Researcher: A phenylalanine on a loop, beside helices bearing both hydrophobic and charged side chains, marks this site on a DUF190 domain-containing protein from a Peregrinibacteria bacterium.

The target is: MSESILAGEHRLLRIHFGEEDKFERTRLSQLILKLARKQNLAGCTIVRGMAGFGKGHRLHTQFQMEGAGWDLPLVIEVVDQKEKIERFLKEIEPMLSGTLVTEERAMVHHYSARMASDPSDRKGD

The starting 85-residue minibinder is: SLEDYRKGFENAMRKLKKIMDPKDFKKFEKSINELMKRGDLTDEETLEALRKIIDKYGPDQPKEIRDQMQVVMVFFILMVDEENQ

The predicted pose of the binder on its target:
Amino acid sequence: MSESILAGEHRLLRIHFGEEDKFERTRLSQLILKLARKQNLAGCTIVRGMAGFGKGHRLHTQFQMEGAGWDLPLVIEVVDQKEKIERFLKEIEPMLSGTLVTEERAMVHHYSARMASDPSDRKGD
Amino acid sequence: SLEDYRKGFENAMRKLKKIMDPKDFKKFEKSINELMKRGDLTDEETLEALRKIIDKYGPDQPKEIRDQMQVVMVFFILMVDEENQ
């Protein structure tokens, strides 16, 4: 059975922040998710943690609720080719103050959804 | 919400107006407003058009201005998407 490994170097981008984080009154999670979808990125997933801390070392947890409601840690994972990920990051970077962002190489074994192709890619046989 | 996205777009344009040369801002603003009037573009075409506007007016600008242009682009996309729902 032939394994499906997509051509080109891929990246996994992880963006860490609190679920109550906002930019200009918009939840950062909503902003990032919608932008990833509009740019037709191959995958974008929001993961909610039970506890964690980021740049400020403030503990985000569901187990202690002092003051307002819960501000659980989120990680958004975004996957696509290196060029698309780096452009995406550059475009949202101004809104990511106070977040932790990591980028790592990824090997993508299965990406079978039919998508609109670059017209140049369709010029082949 | 649409109100939040519209406020984000308006705030981004206001901030840009304060830091960008007035003549340059008017050209950028006109391009953005003309794109906003297009109701016939796909998501991909809109994204491409926004990127072209930024590529035209951004390279000679300081980072602060280029960053603010990206904020305009983002809220433009969010606002237009919500209006077309």

How do they meet?

Modeller: Every structure and outcome here is computed, not measured. Binder helix 4 lays V71, V74 and F75 across the target's F23, L31, L35 and M95. Helix 1 meets the target's E24 and R25, and helix 3 reaches its K38, Q39 and E91. Each step mutates the incumbent, the best binder so far, and is compared with it.

Researcher: What do Y5S, R51H, D67V and D81W do?

Modeller: They rank far worse, with no reliable pose. The binder gives up side chains that hydrogen-bond to target Q30, K34 and Q39 and form salt bridges with E91 and K38. Any of those losses could matter.

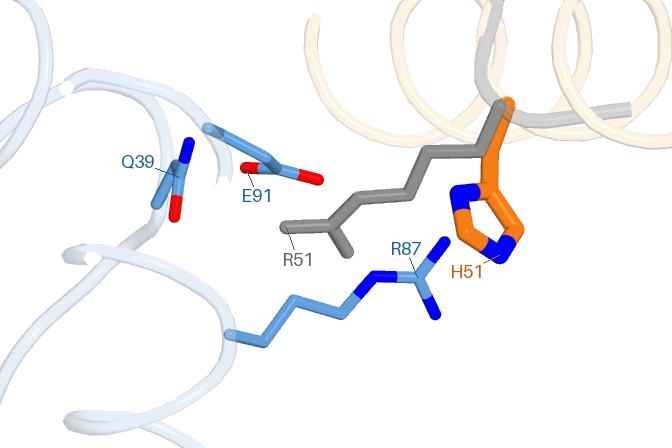
R51H overlaid on the earlier pose, with the old side chain gray, the new one orange and target Q39, R87 and E91 blue. Here and below, any dashes link polar atoms that lie close in one sampled model; a bond that most other predictions lack is treated as absent in the text.

Researcher: And R51W in helix 3 with V71L in helix 4?

Modeller: That comes out far behind. R51 hydrogen-bonds to target Q39 and pairs with E91, while V71 rests on target F23. Tryptophan cannot supply the charge, but the variant's placement is too uncertain to show new contacts.

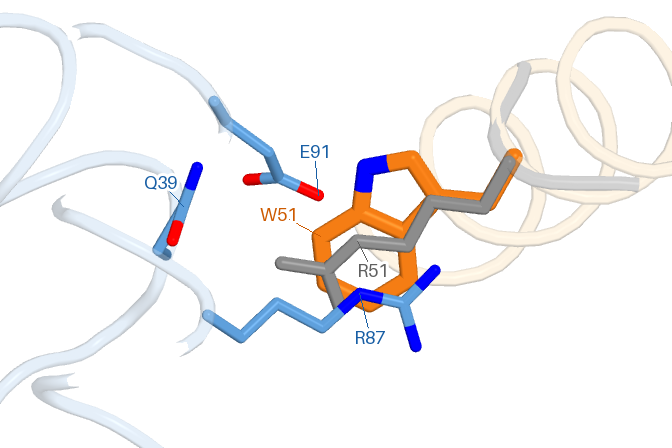
R51W overlaid on the earlier pose, near target Q39, R87 and E91.

Researcher: What about Q70E and F75L, both in helix 4?

Modeller: Far worse, without a dependable pose. Q70 lies against target E91, so glutamate may be repelled. Leucine also removes the ring that meets target F23 and E24.

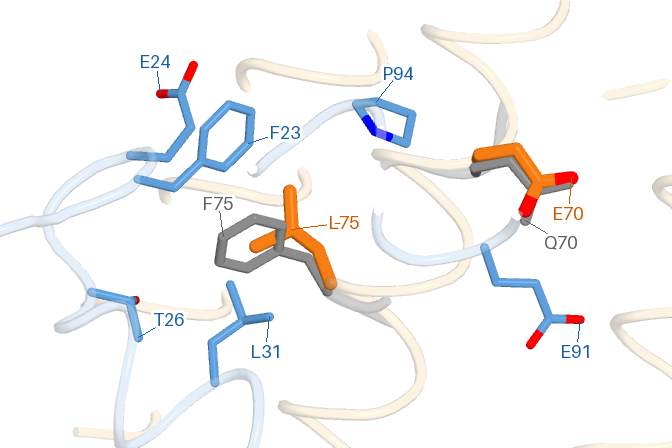
F75L and Q70E on the earlier pose, with target F23, E24, E91 and P94.

Researcher: How do L47I and R51W fare?

Modeller: They fall far behind, and no pose is convincing. Both original side chains touch target Q39, so the new shapes may disturb how helix 3 sits there.

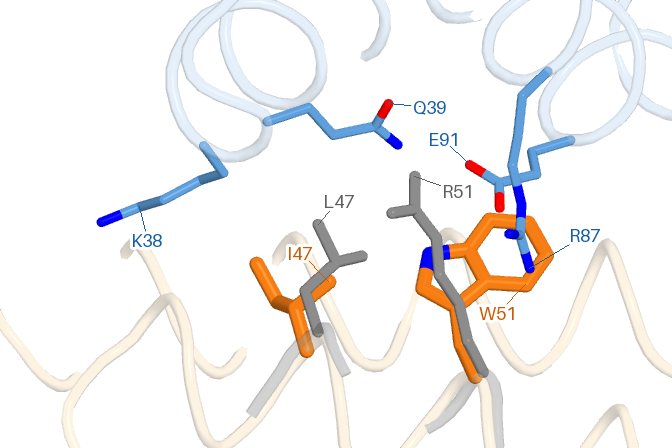
R51W and L47I on the earlier pose, with target K38, Q39, R87 and E91.

Researcher: And E44D in helix 3 with Q70K?

Modeller: This ranks better and becomes the incumbent. K70 still lies against target E91, adds packing with K90 and P94, and hydrogen-bonds to the K90 backbone. Binder D44 just grazes target K38, and binder L78 gains target L31. A long, positive side chain beside a glutamate plausibly helps, though neither mutation is tested alone.

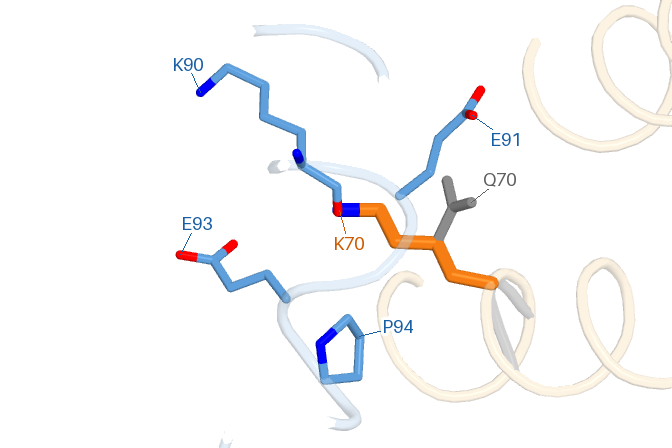
Q70K with target K90, E91, E93 and P94.

Researcher: What about S31D in helix 2 with R51W?

Modeller: It ranks far worse and cannot be placed reliably. S31 has no steady target contact, so suspicion falls on losing the arginine.

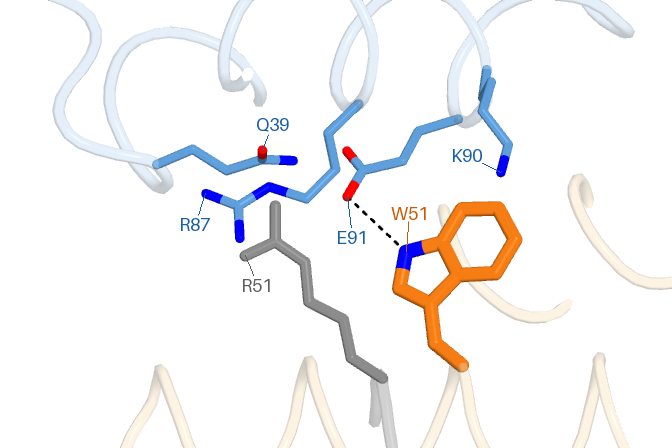
R51W with target Q39, R87, K90 and E91.

Researcher: And D4L in helix 1 with R51W?

Modeller: Far behind, with the pose unresolved. Two charged side chains go, which may cost the salt bridges to target R25 and E91.

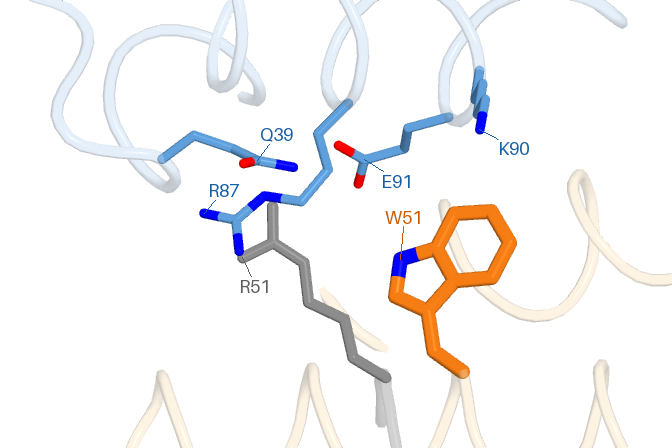
R51W beside target Q39, R87, K90 and E91.

Researcher: How do D4L, G8A, V71L and V74I fare?

Modeller: They come out ahead in the prediction, and all four carry forward. In helix 1, L4 trades a salt bridge for packing against target R25, and A8 gains contact with target E24. In helix 4, L71 keeps target F23 and exchanges M95 for P94, while I74 keeps target L35 and M95 but leaves L31. Binder F75 and L78 pick up target L31 and L35, respectively.

Slightly larger nonpolar groups may fill the interface better, although credit cannot be divided. There are losses too: binder Y5, K15 and I77 let go of target T26, E24 and L35, respectively.

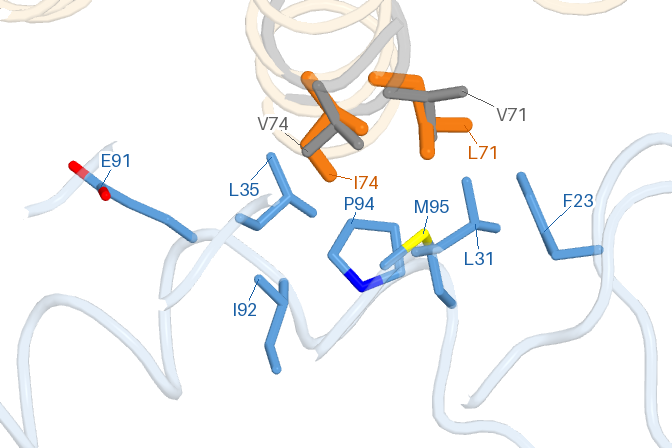
V74I and V71L with target F23, L31, L35, P94 and M95.

Researcher: What about T46I and R51W in helix 3?

Modeller: The pair ranks far worse than the new incumbent, with no trustworthy pose. T46 makes no lasting target contact, again suggesting trouble at position 51.

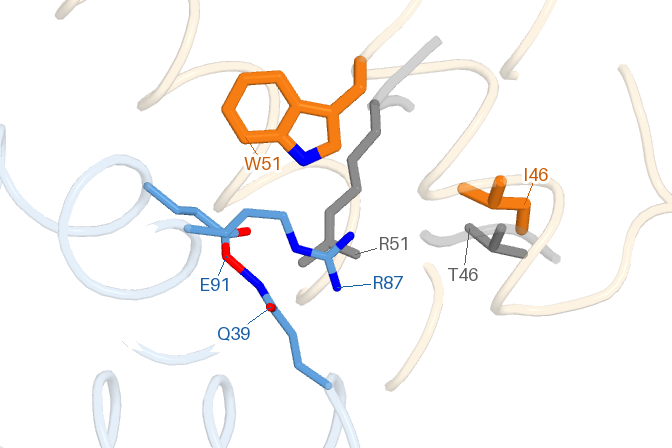
R51W and T46I with target Q39, R87 and E91.

Researcher: And Y5K, A8V, D43H and D55L, across helices 1 and 3?

Modeller: That step lands far behind. In the incumbent, Y5 hydrogen-bonds to target K34, while D43 and D55 pair with target K38 and R87. Removing acids and adding lysine probably suits these positive partners poorly, and valine might crowd target E24. No firm pose confirms this.

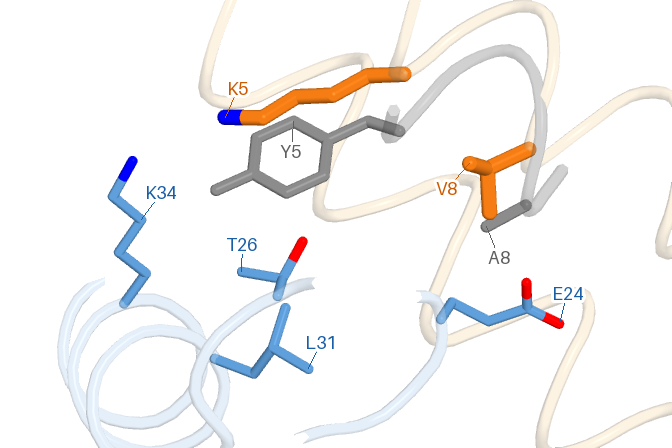
Y5K and A8V on the earlier pose, with target E24, T26, L31 and K34.

Researcher: What do L4V and D81N do?

Modeller: They rank far worse, leaving the placement uncertain. Valine has less reach toward target R25, and asparagine lacks the charge for helix 4's salt bridge to target K38. Either could contribute.

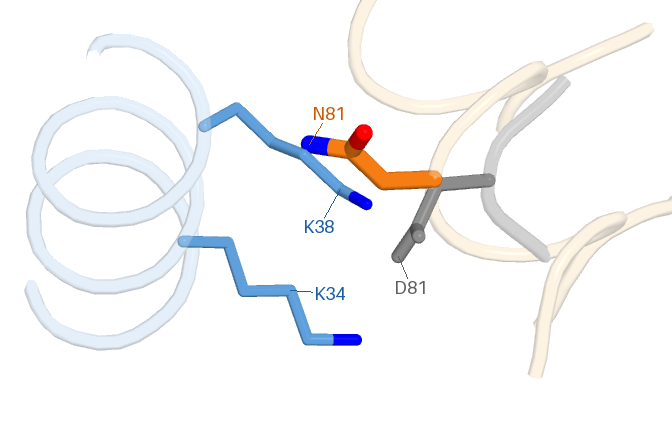
D81N on the earlier pose, with target K34 and K38.

Researcher: And M73K with I77D in helix 4?

Modeller: This ranks worse. K73 loses methionine's contact with target E91, so an opposite charge does not guarantee a salt bridge. D77 still touches target K38, but binder D43 loses that lysine and binder L47 loses target Q39. Perhaps the new acid competes with D43.

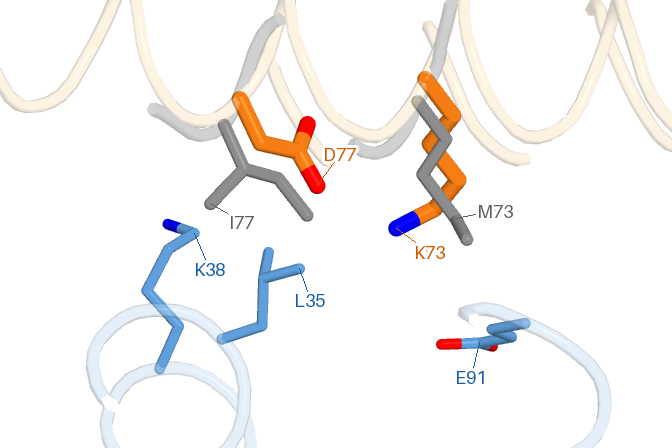
I77D and M73K with target L35, K38 and E91.

Researcher: How about R51K, K70L, L78Y and D81E?

Modeller: They come out far behind, without a credible pose. Leucine cannot make K70's hydrogen bond to the target backbone, and tyrosine may be bulky against target K34 and L35. The other two mutations preserve charge but alter reach.

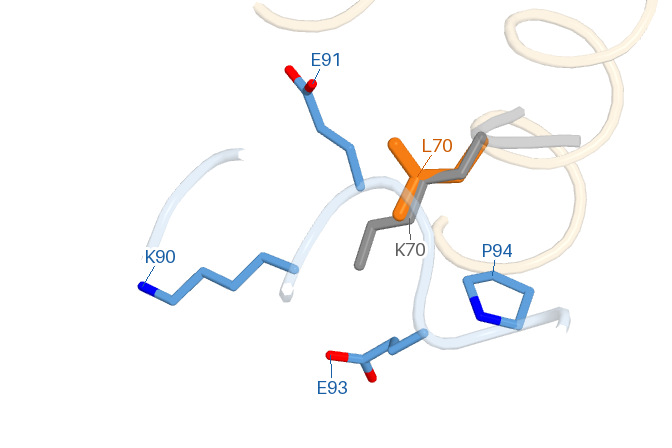
K70L on the earlier pose, with target K90, E91, E93 and P94.

Researcher: And L47I, R51W, D55E and M73A?

Modeller: Far worse. W51 hydrogen-bonds to target Q39 and leans on E91, but the salt bridge is gone. I47 shifts from target Q39 to K38, while E55 and A73 lose target R87 and E91, respectively. Binder L4 also leaves target R25. Packing seemingly fails to replace the charge pairs.

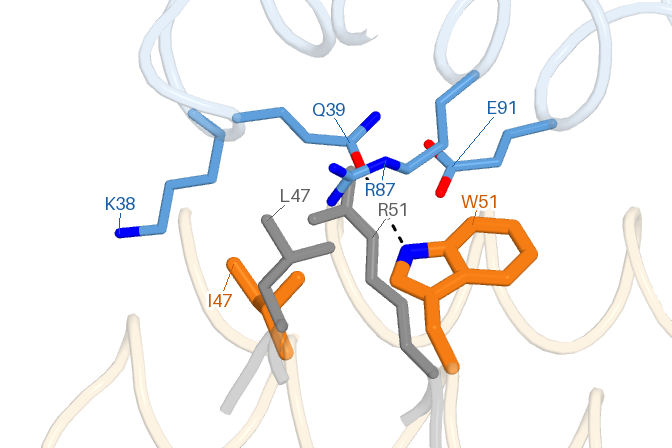
R51W and L47I with target K38, Q39, R87 and E91.

Researcher: What about L47P, D67F, K70R and E82D?

Modeller: The prediction puts them far behind. R70 loses the backbone hydrogen bond and contact with target E91, and brings its charge near target K90. D82 switches its salt bridge from target K34 to K38, and binder D55 loses target R87. P47 and F67 keep their positions' packing partners, though proline may strain helix 3. Some new packing elsewhere apparently cannot compensate.

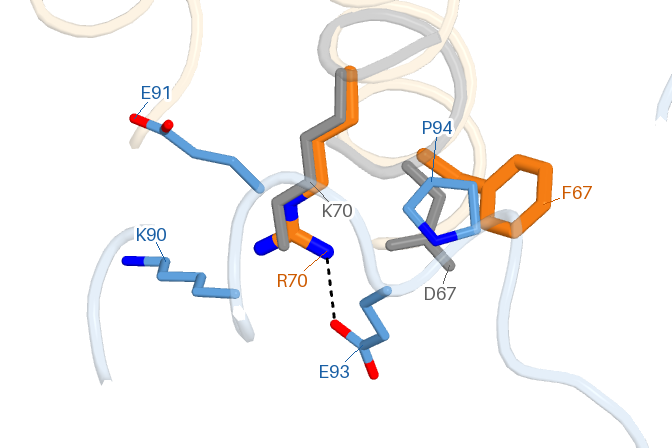
K70R and D67F with target K90, E91, E93 and P94.

Researcher: And L16A in helix 1 with R51W?

Modeller: That ranks far worse. Position 16 has no steady target contact either way. W51 rests against target K90 and E91 without arginine's hydrogen bond or salt bridge, and binder D55, K70 and L4 lose target R87, E91 and R25, respectively. The disturbance seems to spread.

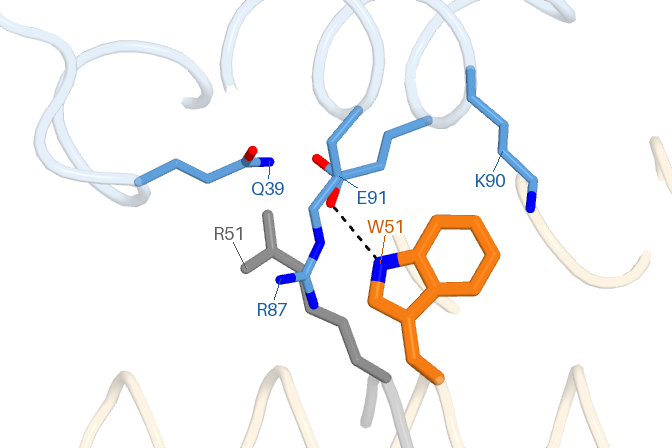
R51W among target Q39, R87, K90 and E91.

Researcher: How do Y5F, K70A, I74T and L78E fare?

Modeller: They fall far behind, with no clear pose. The first two remove groups that hydrogen-bond to target K34 and K90. The others put polar side chains where the binder covers target L35 and M95, probably making burial costly.

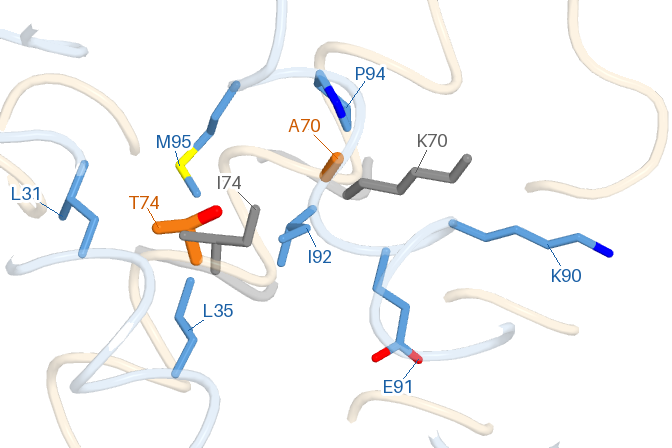
K70A and I74T on the earlier pose, with target L35, K90, E91 and M95.

Researcher: And N11L in helix 1 with F75L?

Modeller: Far worse, and the pose is uncertain. Leucine cannot reproduce N11's hydrogen bond to target E24, and may cover target F23, E24 and L31 less well than F75's ring.

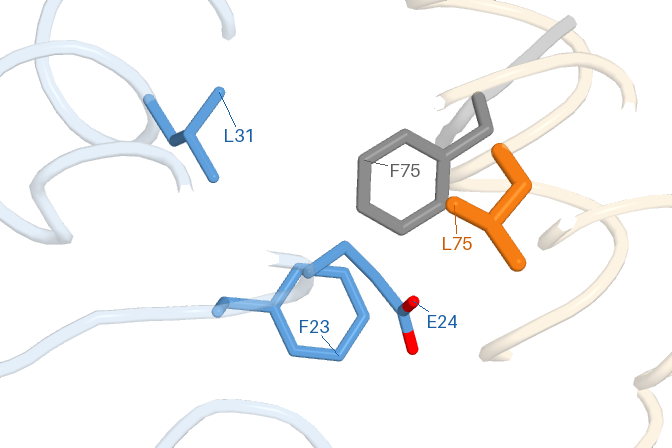
F75L with target F23, E24 and L31.

Researcher: Which design is best overall?

Modeller: The one carrying D4L, G8A, E44D, Q70K, V71L and V74I. It ranks far better than the start, with a confidently predicted interface.

Its sequence is: SLELYRKAFENAMRKLKKIMDPKDFKKFEKSINELMKRGDLTDDETLEALRKIIDKYGPDQPKEIRDQMKLVMIFFILMVDEENQ

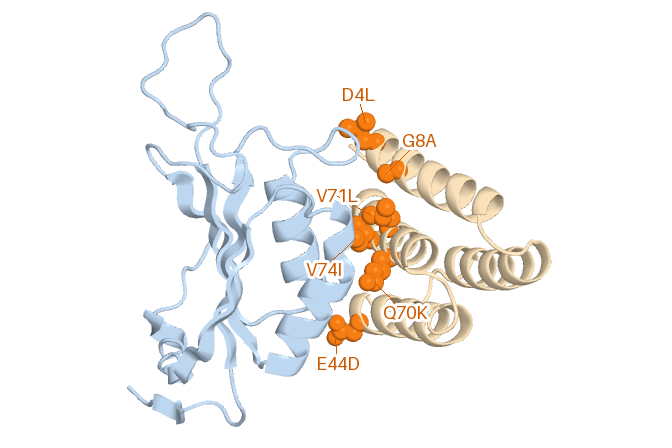
The final complex, with the target pale blue, the binder pale orange and side chains that differ from the start as orange spheres.

Researcher: What does this target want from a binder?

Modeller: The predictions favor a hydrophobic face on helix 4, with L71, I74, aromatic F75 and L78 covering the target's F23, L31, L35, P94 and M95. Against the target's E24 and R25, they favor nonpolar L4, small A8 and hydrogen-bonding N11.

Around that face, they favor matched polar groups. Binder R51 joins target Q39 and E91, and binder K70 reaches the target's K90 backbone. Binder acids D43 and D81 pair with target K38, D55 with target R87, and E82 with target K34.

Because mutations always come in groups, the cautions are inferences. Every variant replacing R51 ranks far worse, as does every one with leucine at 75 or a replacement for K70. The predictions also favor keeping the rim acids and avoiding polar or charged side chains at binder positions 73, 74, 77 and 78.